The binder covers a helix and the neighbouring N-terminal loop of its target, a bacterial HypC/HybG/HupF family hydrogenase formation chaperone. The helix presents leucines, methionines and a tyrosine, bordered by acidic residues. Nothing here comes from an experiment: structures and effects on binding are all computed.

Target sequence: MCLSVPSKVVEIHAGDAATVETMGVQRQVSLALMPEAVELGDYVLIHVGFAMNKIDEADALESLALYQEMIALMDAPHESN

Starting design, a 71-residue minibinder: SEEELRKVFEKIFKKQDPSLVPYAGDFQDIVKEARESGKAEALAKAAEGKVPESDRDQFIMKAEQLLALAQ

Predicted complex (target, then binder):
């Protein structure tokens, strides 16, 4: 199973729920399957509405930067070529 | 540009899927074609003959994931 896009924990709720932000979009996910405790500002990988793993912040930011660059290059306006 | 996009794919593969690094150029071509056609079946056909069968499933799965991000 490929868990490729890091999401930042921006709010933690009662009942093993959290709000995460992925490239500007917020969503609620369950923390019920996490193998370790989660704190505000942690980066996690999401699968089908569940946070699955915590990843290192530097690694998460590098991956997000690469994805954002990819998206920008694929959505670039028409070029005269 | 296409050159810049290829370099980004190489960086992603180096980090997440090292076995796919040799196919970064083919990956770019196949993703471009699949996006233009709008059909996932184009990924499997385009990978045929360019990616060894042993790596083909991983290649297609990664392409689907990255195309989903770009939509």

At the start, binder helix 1 lays L5, V8, F9 and I12 along the target helix between L66 and M74, while binder K15 pairs with target D59 and E62. Binder helix 2 contributes R35, and helix 4 contributes Q65, L66, L69 and A70. Every mutation is in the binder, and each mutant is built on and compared with the current lead, initially this design.

## Mutant 1

What do E4D and L69A do to the binder's affinity for the target? They are predicted to lower it, so neither is kept.

Binder position 4 meets target L73 with either acid. The larger change is at binder L69, which rests against target V5, Y67 and M70, whereas alanine only grazes target V5, M23 and I71. The lost hydrophobic packing is the likelier cause.

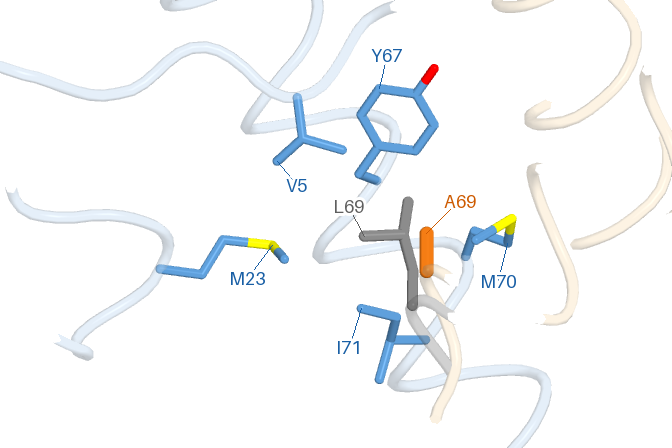
L69A is shown with the old side chain in gray, the new one in orange, and target V5, M23, Y67, M70 and I71 in blue. Each close-up shows one of several predicted models, with close polar atoms joined by dashes; the text goes by what most predictions agree on, which may be fewer bonds.

## Mutant 2

Is binding gained or reduced with Q16E and K62M? Predicted binding is gained, and this mutant becomes the current lead.

Binder Q16 hydrogen-bonds to target Y67. Glutamate keeps that bond, sits against target L3 and S4, and bonds to both the backbone and side chain of S4. Binder K62 only brushes target S4, while methionine offers a nonpolar partner to target L3. Binder M61 also reaches target M1, and binder Q65 gains hydrogen bonds to the backbone of target M1 and L3. Together, the mutations appear to secure the target's N-terminal loop.

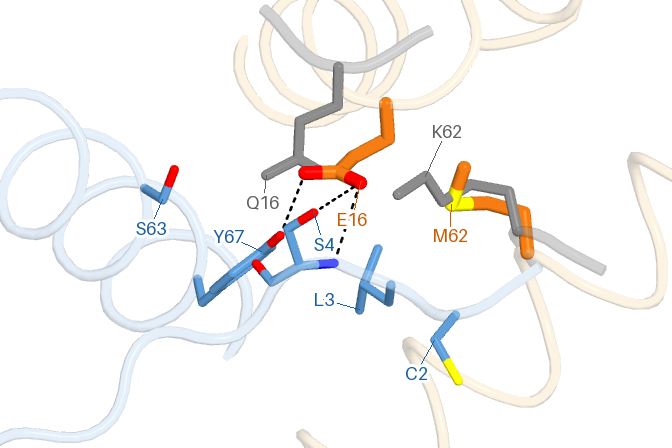
Q16E and K62M are shown with target C2, L3, S4, S63 and Y67.

## Mutant 3

Would swapping the current lead for the I12M, E16A mutant improve our hit? No, the prediction is a setback, and the lead stays.

Methionine at binder position 12 touches target L66, Y67 and M70, just as isoleucine does. Alanine at 16 still meets target L3 but cannot make glutamate's hydrogen bonds to target S4 and Y67. That loss probably matters more, though contacts also rearrange along the target loop.

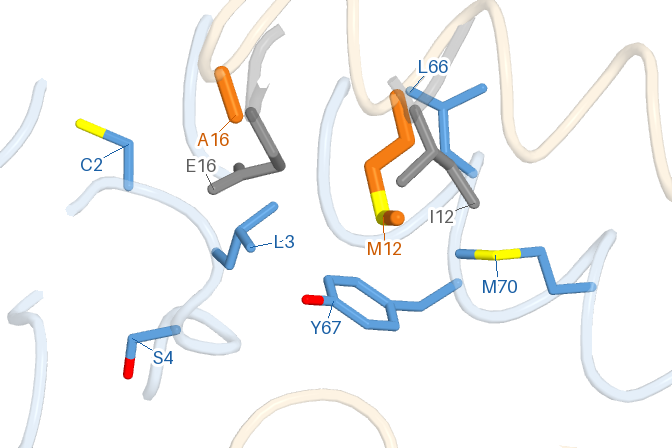
I12M and E16A appear with target L3, S4, L66, Y67 and M70.

## Mutant 4

Do Q65N and A70L make the binder bind better? No, it is predicted to bind worse, and both are dropped.

Asparagine at binder position 65 is one carbon shorter than glutamine. It still touches target L3 but loses the backbone hydrogen bonds to target M1 and L3. Leucine at binder position 70 extends contact from target M74 to M70 and I71, which apparently does not compensate.

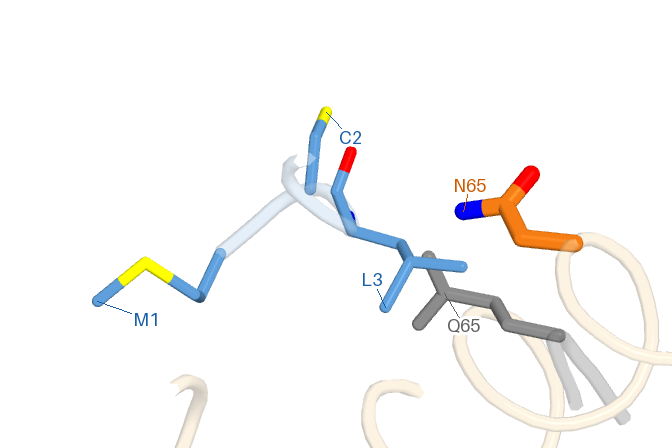
Q65N is shown beside target M1, C2 and L3.

## Mutant 5

What do Q65F and L66F do to affinity? They lower the computed affinity, so the lead is unchanged.

Binder F65 lies against target L3, V5 and Y67, but its ring cannot replace glutamine's hydrogen bonds. Binder F66 keeps target Y67 and M70 while losing L3, and binder E16 loses its bonds to target S4. Added nonpolar surface seems a poor trade for polar contacts with the loop.

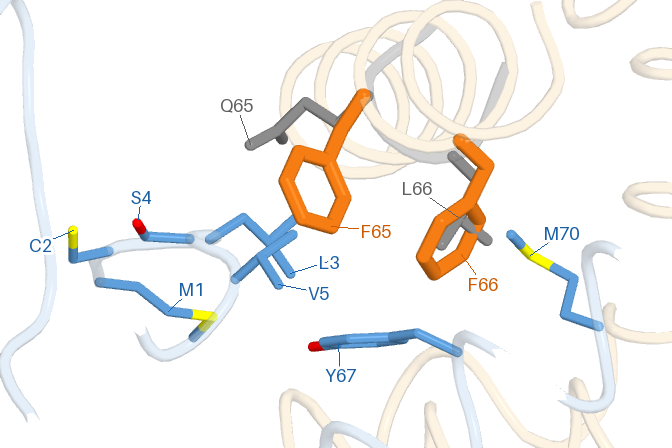
Q65F and L66F appear with target M1 through V5, Y67 and M70.

## Mutant 6

Is binding gained or reduced with A40V and Q65R? It is reduced in the prediction, and neither carries forward.

Binder position 40 has no lasting target contact either way. Arginine at 65 touches target L3 without glutamine's bonds to the loop backbone, and binder E16 loses its bond to the backbone of target S4. Asparagine, phenylalanine and arginine all give up the same bonds, suggesting that glutamine's reach and amide group suit this spot, though none is tested alone.

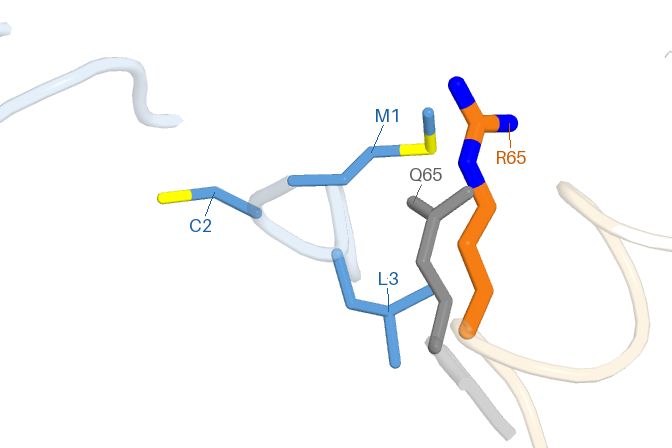
Q65R is shown beside target M1, C2 and L3.

## Mutant 7

Would the R35M, L67V mutant improve on the current lead? No, it is a predicted step back and is set aside.

Binder R35 forms a salt bridge with target D75, rests on target M74 and hydrogen-bonds to its backbone. Uncharged methionine only skims both residues. L67V removes a faint contact with target M74, and binder E16 lets go of target S4. Lost polar contacts at both ends of the interface plausibly explain the result.

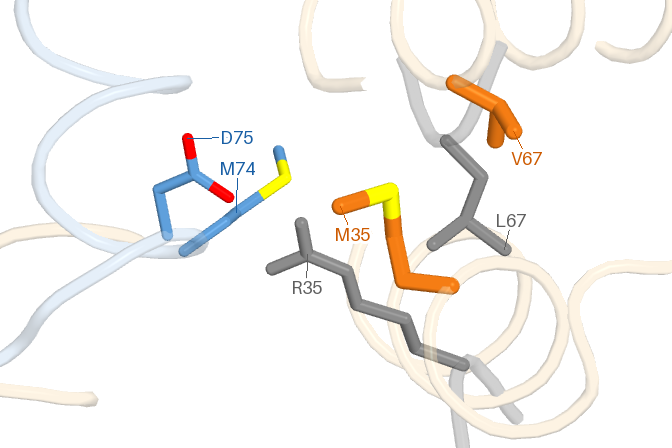
R35M and L67V appear with target M74 and D75.

## Mutant 8

Do L5F and E16D make the binder bind better? No, predicted binding is far worse, and the lead stays.

In the lead, binder L5 nestles among target M70, L73 and M74, and binder E16 bonds to target S4 and Y67. The mutant cannot be placed reliably on the target, so its contacts are unknown. A bulky ring may fit badly and aspartate may fall short, but both ideas are conjecture.

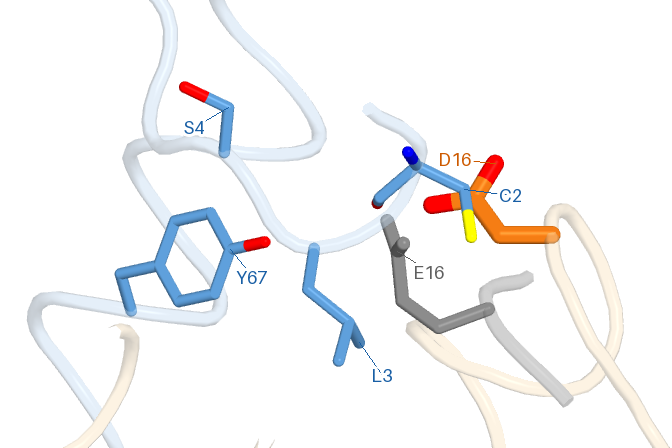
E16D is shown with target C2, L3, S4 and Y67.

## Mutant 9

What do E2G and I30V do to affinity? They raise the predicted affinity, and this mutant becomes the current lead.

Neither original residue holds a steady contact with the target. Afterwards, binder G2 just brushes target N81, binder V30 remains out of contact, and its neighbour V31 gains packing against target M74. A small adjustment of binder helix 2 is possible, but the contacts do not clearly explain the gain.

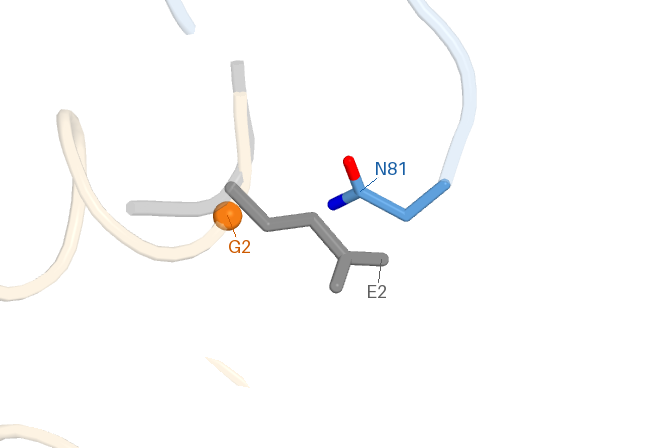
E2G is shown with target N81.

## Mutant 10

Is binding gained or reduced with V8N and A70S? Modelled binding is reduced, so both are discarded.

Binder V8 lies against target E69 and M70. Asparagine keeps these contacts, adds target L73, and hydrogen-bonds to target E69 and the backbone of L66 and M70. Serine at binder position 70 meets target M74, as alanine does. Burying polar groups on this oily surface may cost more in lost hydration than the new bonds repay.

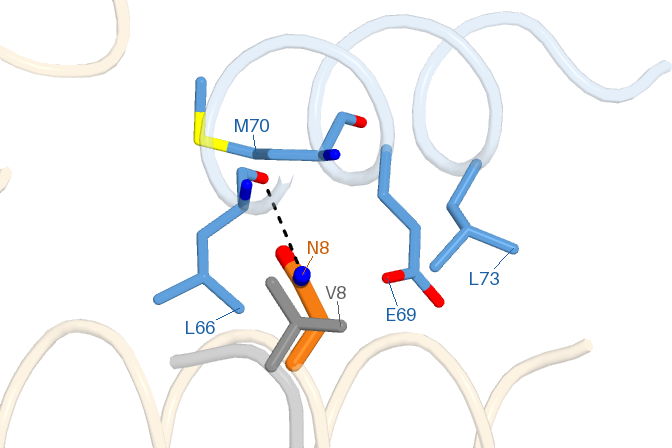
V8N appears with target L66, E69, M70 and L73.

## Mutant 11

Would swapping the current lead for the V8Y, A70S mutant improve our hit? No, a large setback is predicted, and the lead stays.

Binder V8 sits on target E69 and M70, and binder A70 on target M74, but the mutant yields no trustworthy bound arrangement to compare. Since the previous mutant also carries A70S, the steeper fall points to tyrosine, which may be too large for position 8.

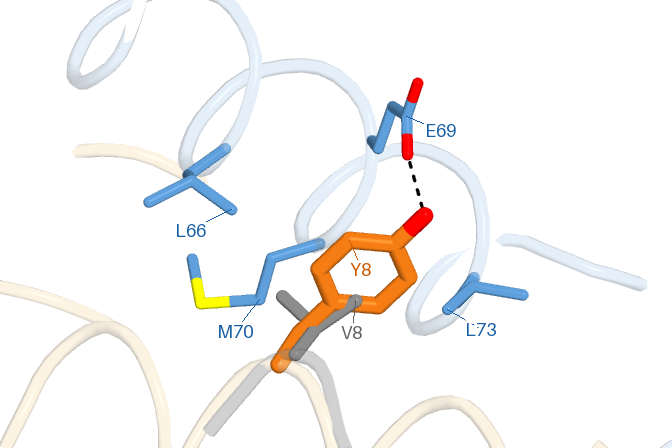
V8Y appears with target L66, E69, M70 and L73.

## Mutant 12

Do L5W and R35W make the binder bind better? No, it is expected to bind far worse, and neither is kept.

Binder W5 touches target M70, L73 and M74, like leucine. Binder W35 retains arginine's contacts with target M74 but has no charge to pair with target D75. Despite new bonds to target S63, binder I12 loses target M70 and binder E16 loses its bonds to target S4. The large rings may unsettle the wider fit.

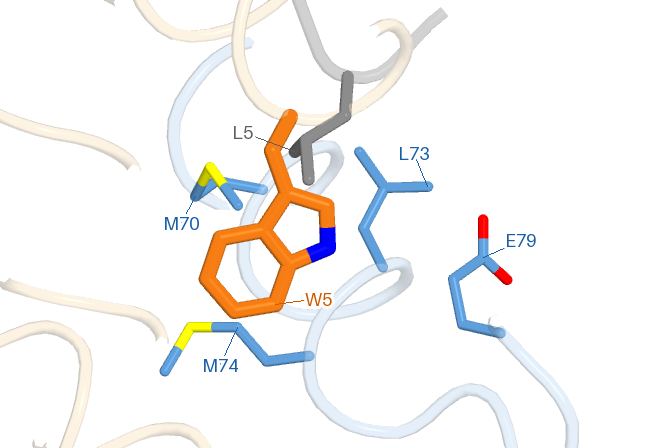
L5W is shown with target M70, L73, M74 and E79.

## Mutant 13

What do E16R and L69A do to affinity? They sharply lower the predicted affinity, and the lead stands.

Arginine at binder position 16 trades the bonds to target S4 and Y67 for one to the backbone of target C2. Binder L69 touches target L3, V5, M23 and Y67, of which alanine keeps only M23. The binder shifts, and its Q65 and L66 leave target L3. Both mutations probably loosen the hold on the loop.

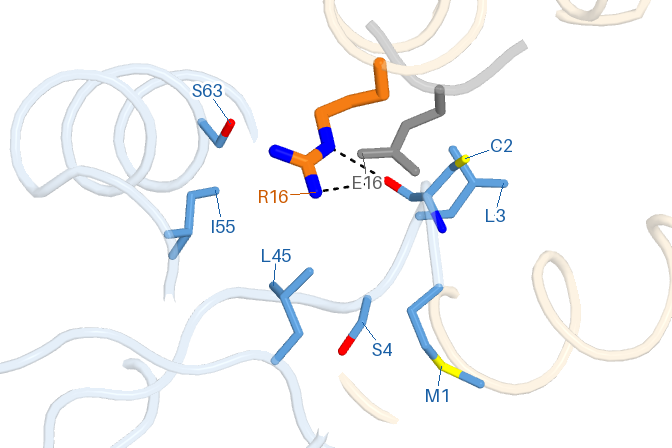
E16R appears with target M1 through S4, L45, I55 and S63.

## Mutant 14

Is binding gained or reduced with S1K and K15Y? Computed binding is greatly reduced, so both are dropped.

Binder S1 has only glancing contacts with target L73, E79 and N81, which lysine does not maintain. Binder K15 lies against target E62 and S63 and forms a salt bridge with E62, whereas tyrosine merely grazes target S4. Losing the positive charge beside this acidic patch is the likelier cause.

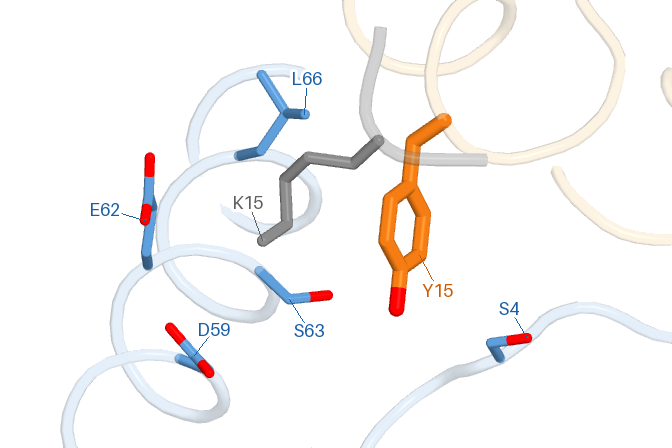
K15Y is shown with target S4, D59, E62, S63 and L66.

## Mutant 15

Would the F13L, F27M mutant improve on the current lead? Yes, an improvement is predicted, and it takes over as the lead.

Neither position has a steady target contact before or after, and binder L66 loses its contact with target Y67. The interface therefore does not explain the gain. Smaller side chains might let the binder's own helices settle differently.

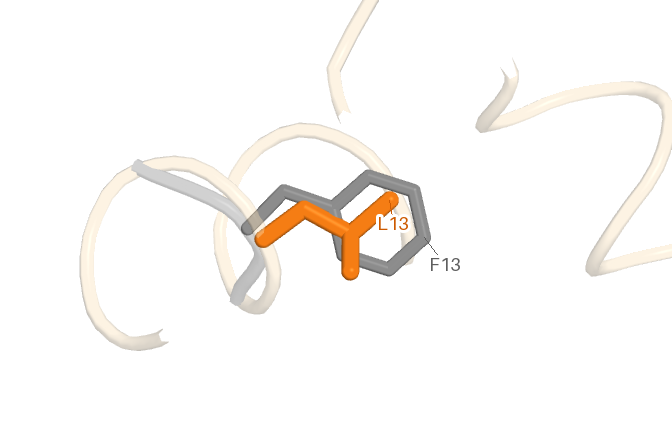
F13L is shown with no target residue near enough to draw.

## Mutant 16

Do K15R and E16H make the binder bind better? No, modelled binding is worse, and neither is kept.

In the lead, binder K15 forms salt bridges with target D59 and E62. Arginine keeps only the E62 bridge, while hydrogen-bonding to target S63 and the backbone of D59. Histidine at binder position 16 retains target L3 and Y67 but loses S4, and binder Q65 loses its bond to target M1. Weaker attachment to the loop may again contribute.

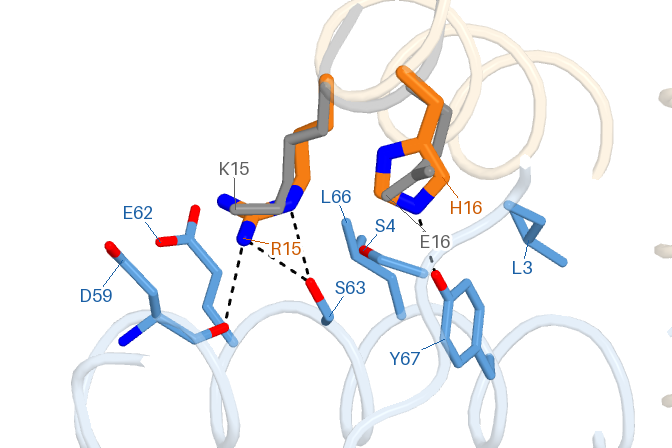
E16H and K15R appear with target L3, S4, D59, E62, S63 and Y67.

## The resulting design

The best design is mutant 15, which carries E2G, F13L, Q16E, F27M, I30V and K62M. It is predicted to bind far better than the starting design, with a confidently modelled interface.

Final sequence: SGEELRKVFEKILKKEDPSLVPYAGDMQDVVKEARESGKAEALAKAAEGKVPESDRDQFIMMAEQLLALAQ

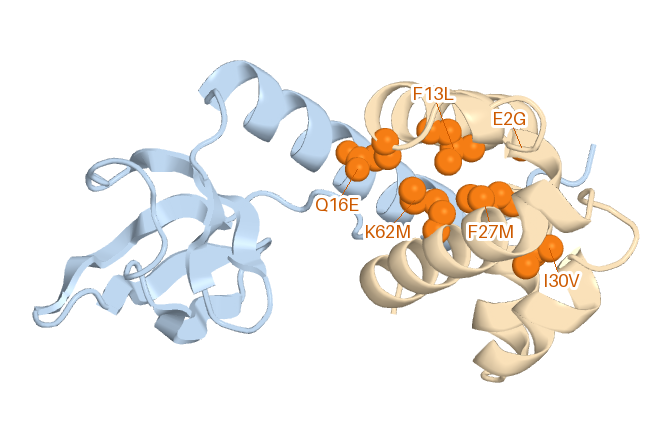
The whole final complex is shown with the target in pale blue, the binder in pale orange, and side chains that differ from the start as orange spheres.

Because the mutations come in pairs, preferences at single positions are inferences. At the target's N-terminal loop, the predictions favor hydrogen bonds surrounded by nonpolar packing. Binder E16 bonds to target S4 and Y67, binder Q65 bonds to the loop backbone, and binder M62, L66 and L69 gather around target L3.

Along the target helix, they favor modestly sized hydrophobic side chains, such as binder L5, V8 and I12 around target M70. Positive charges flank this patch, with binder K15 facing target D59 and E62, and binder R35 facing target D75. Changes away from the interface can also help.

The predictions disfavor large aromatic rings at binder positions 5 and 8, a polar residue at 8, trimming 69 to alanine, removing the charge at 15 or 35, and replacing the glutamate at 16 or the glutamine at 65.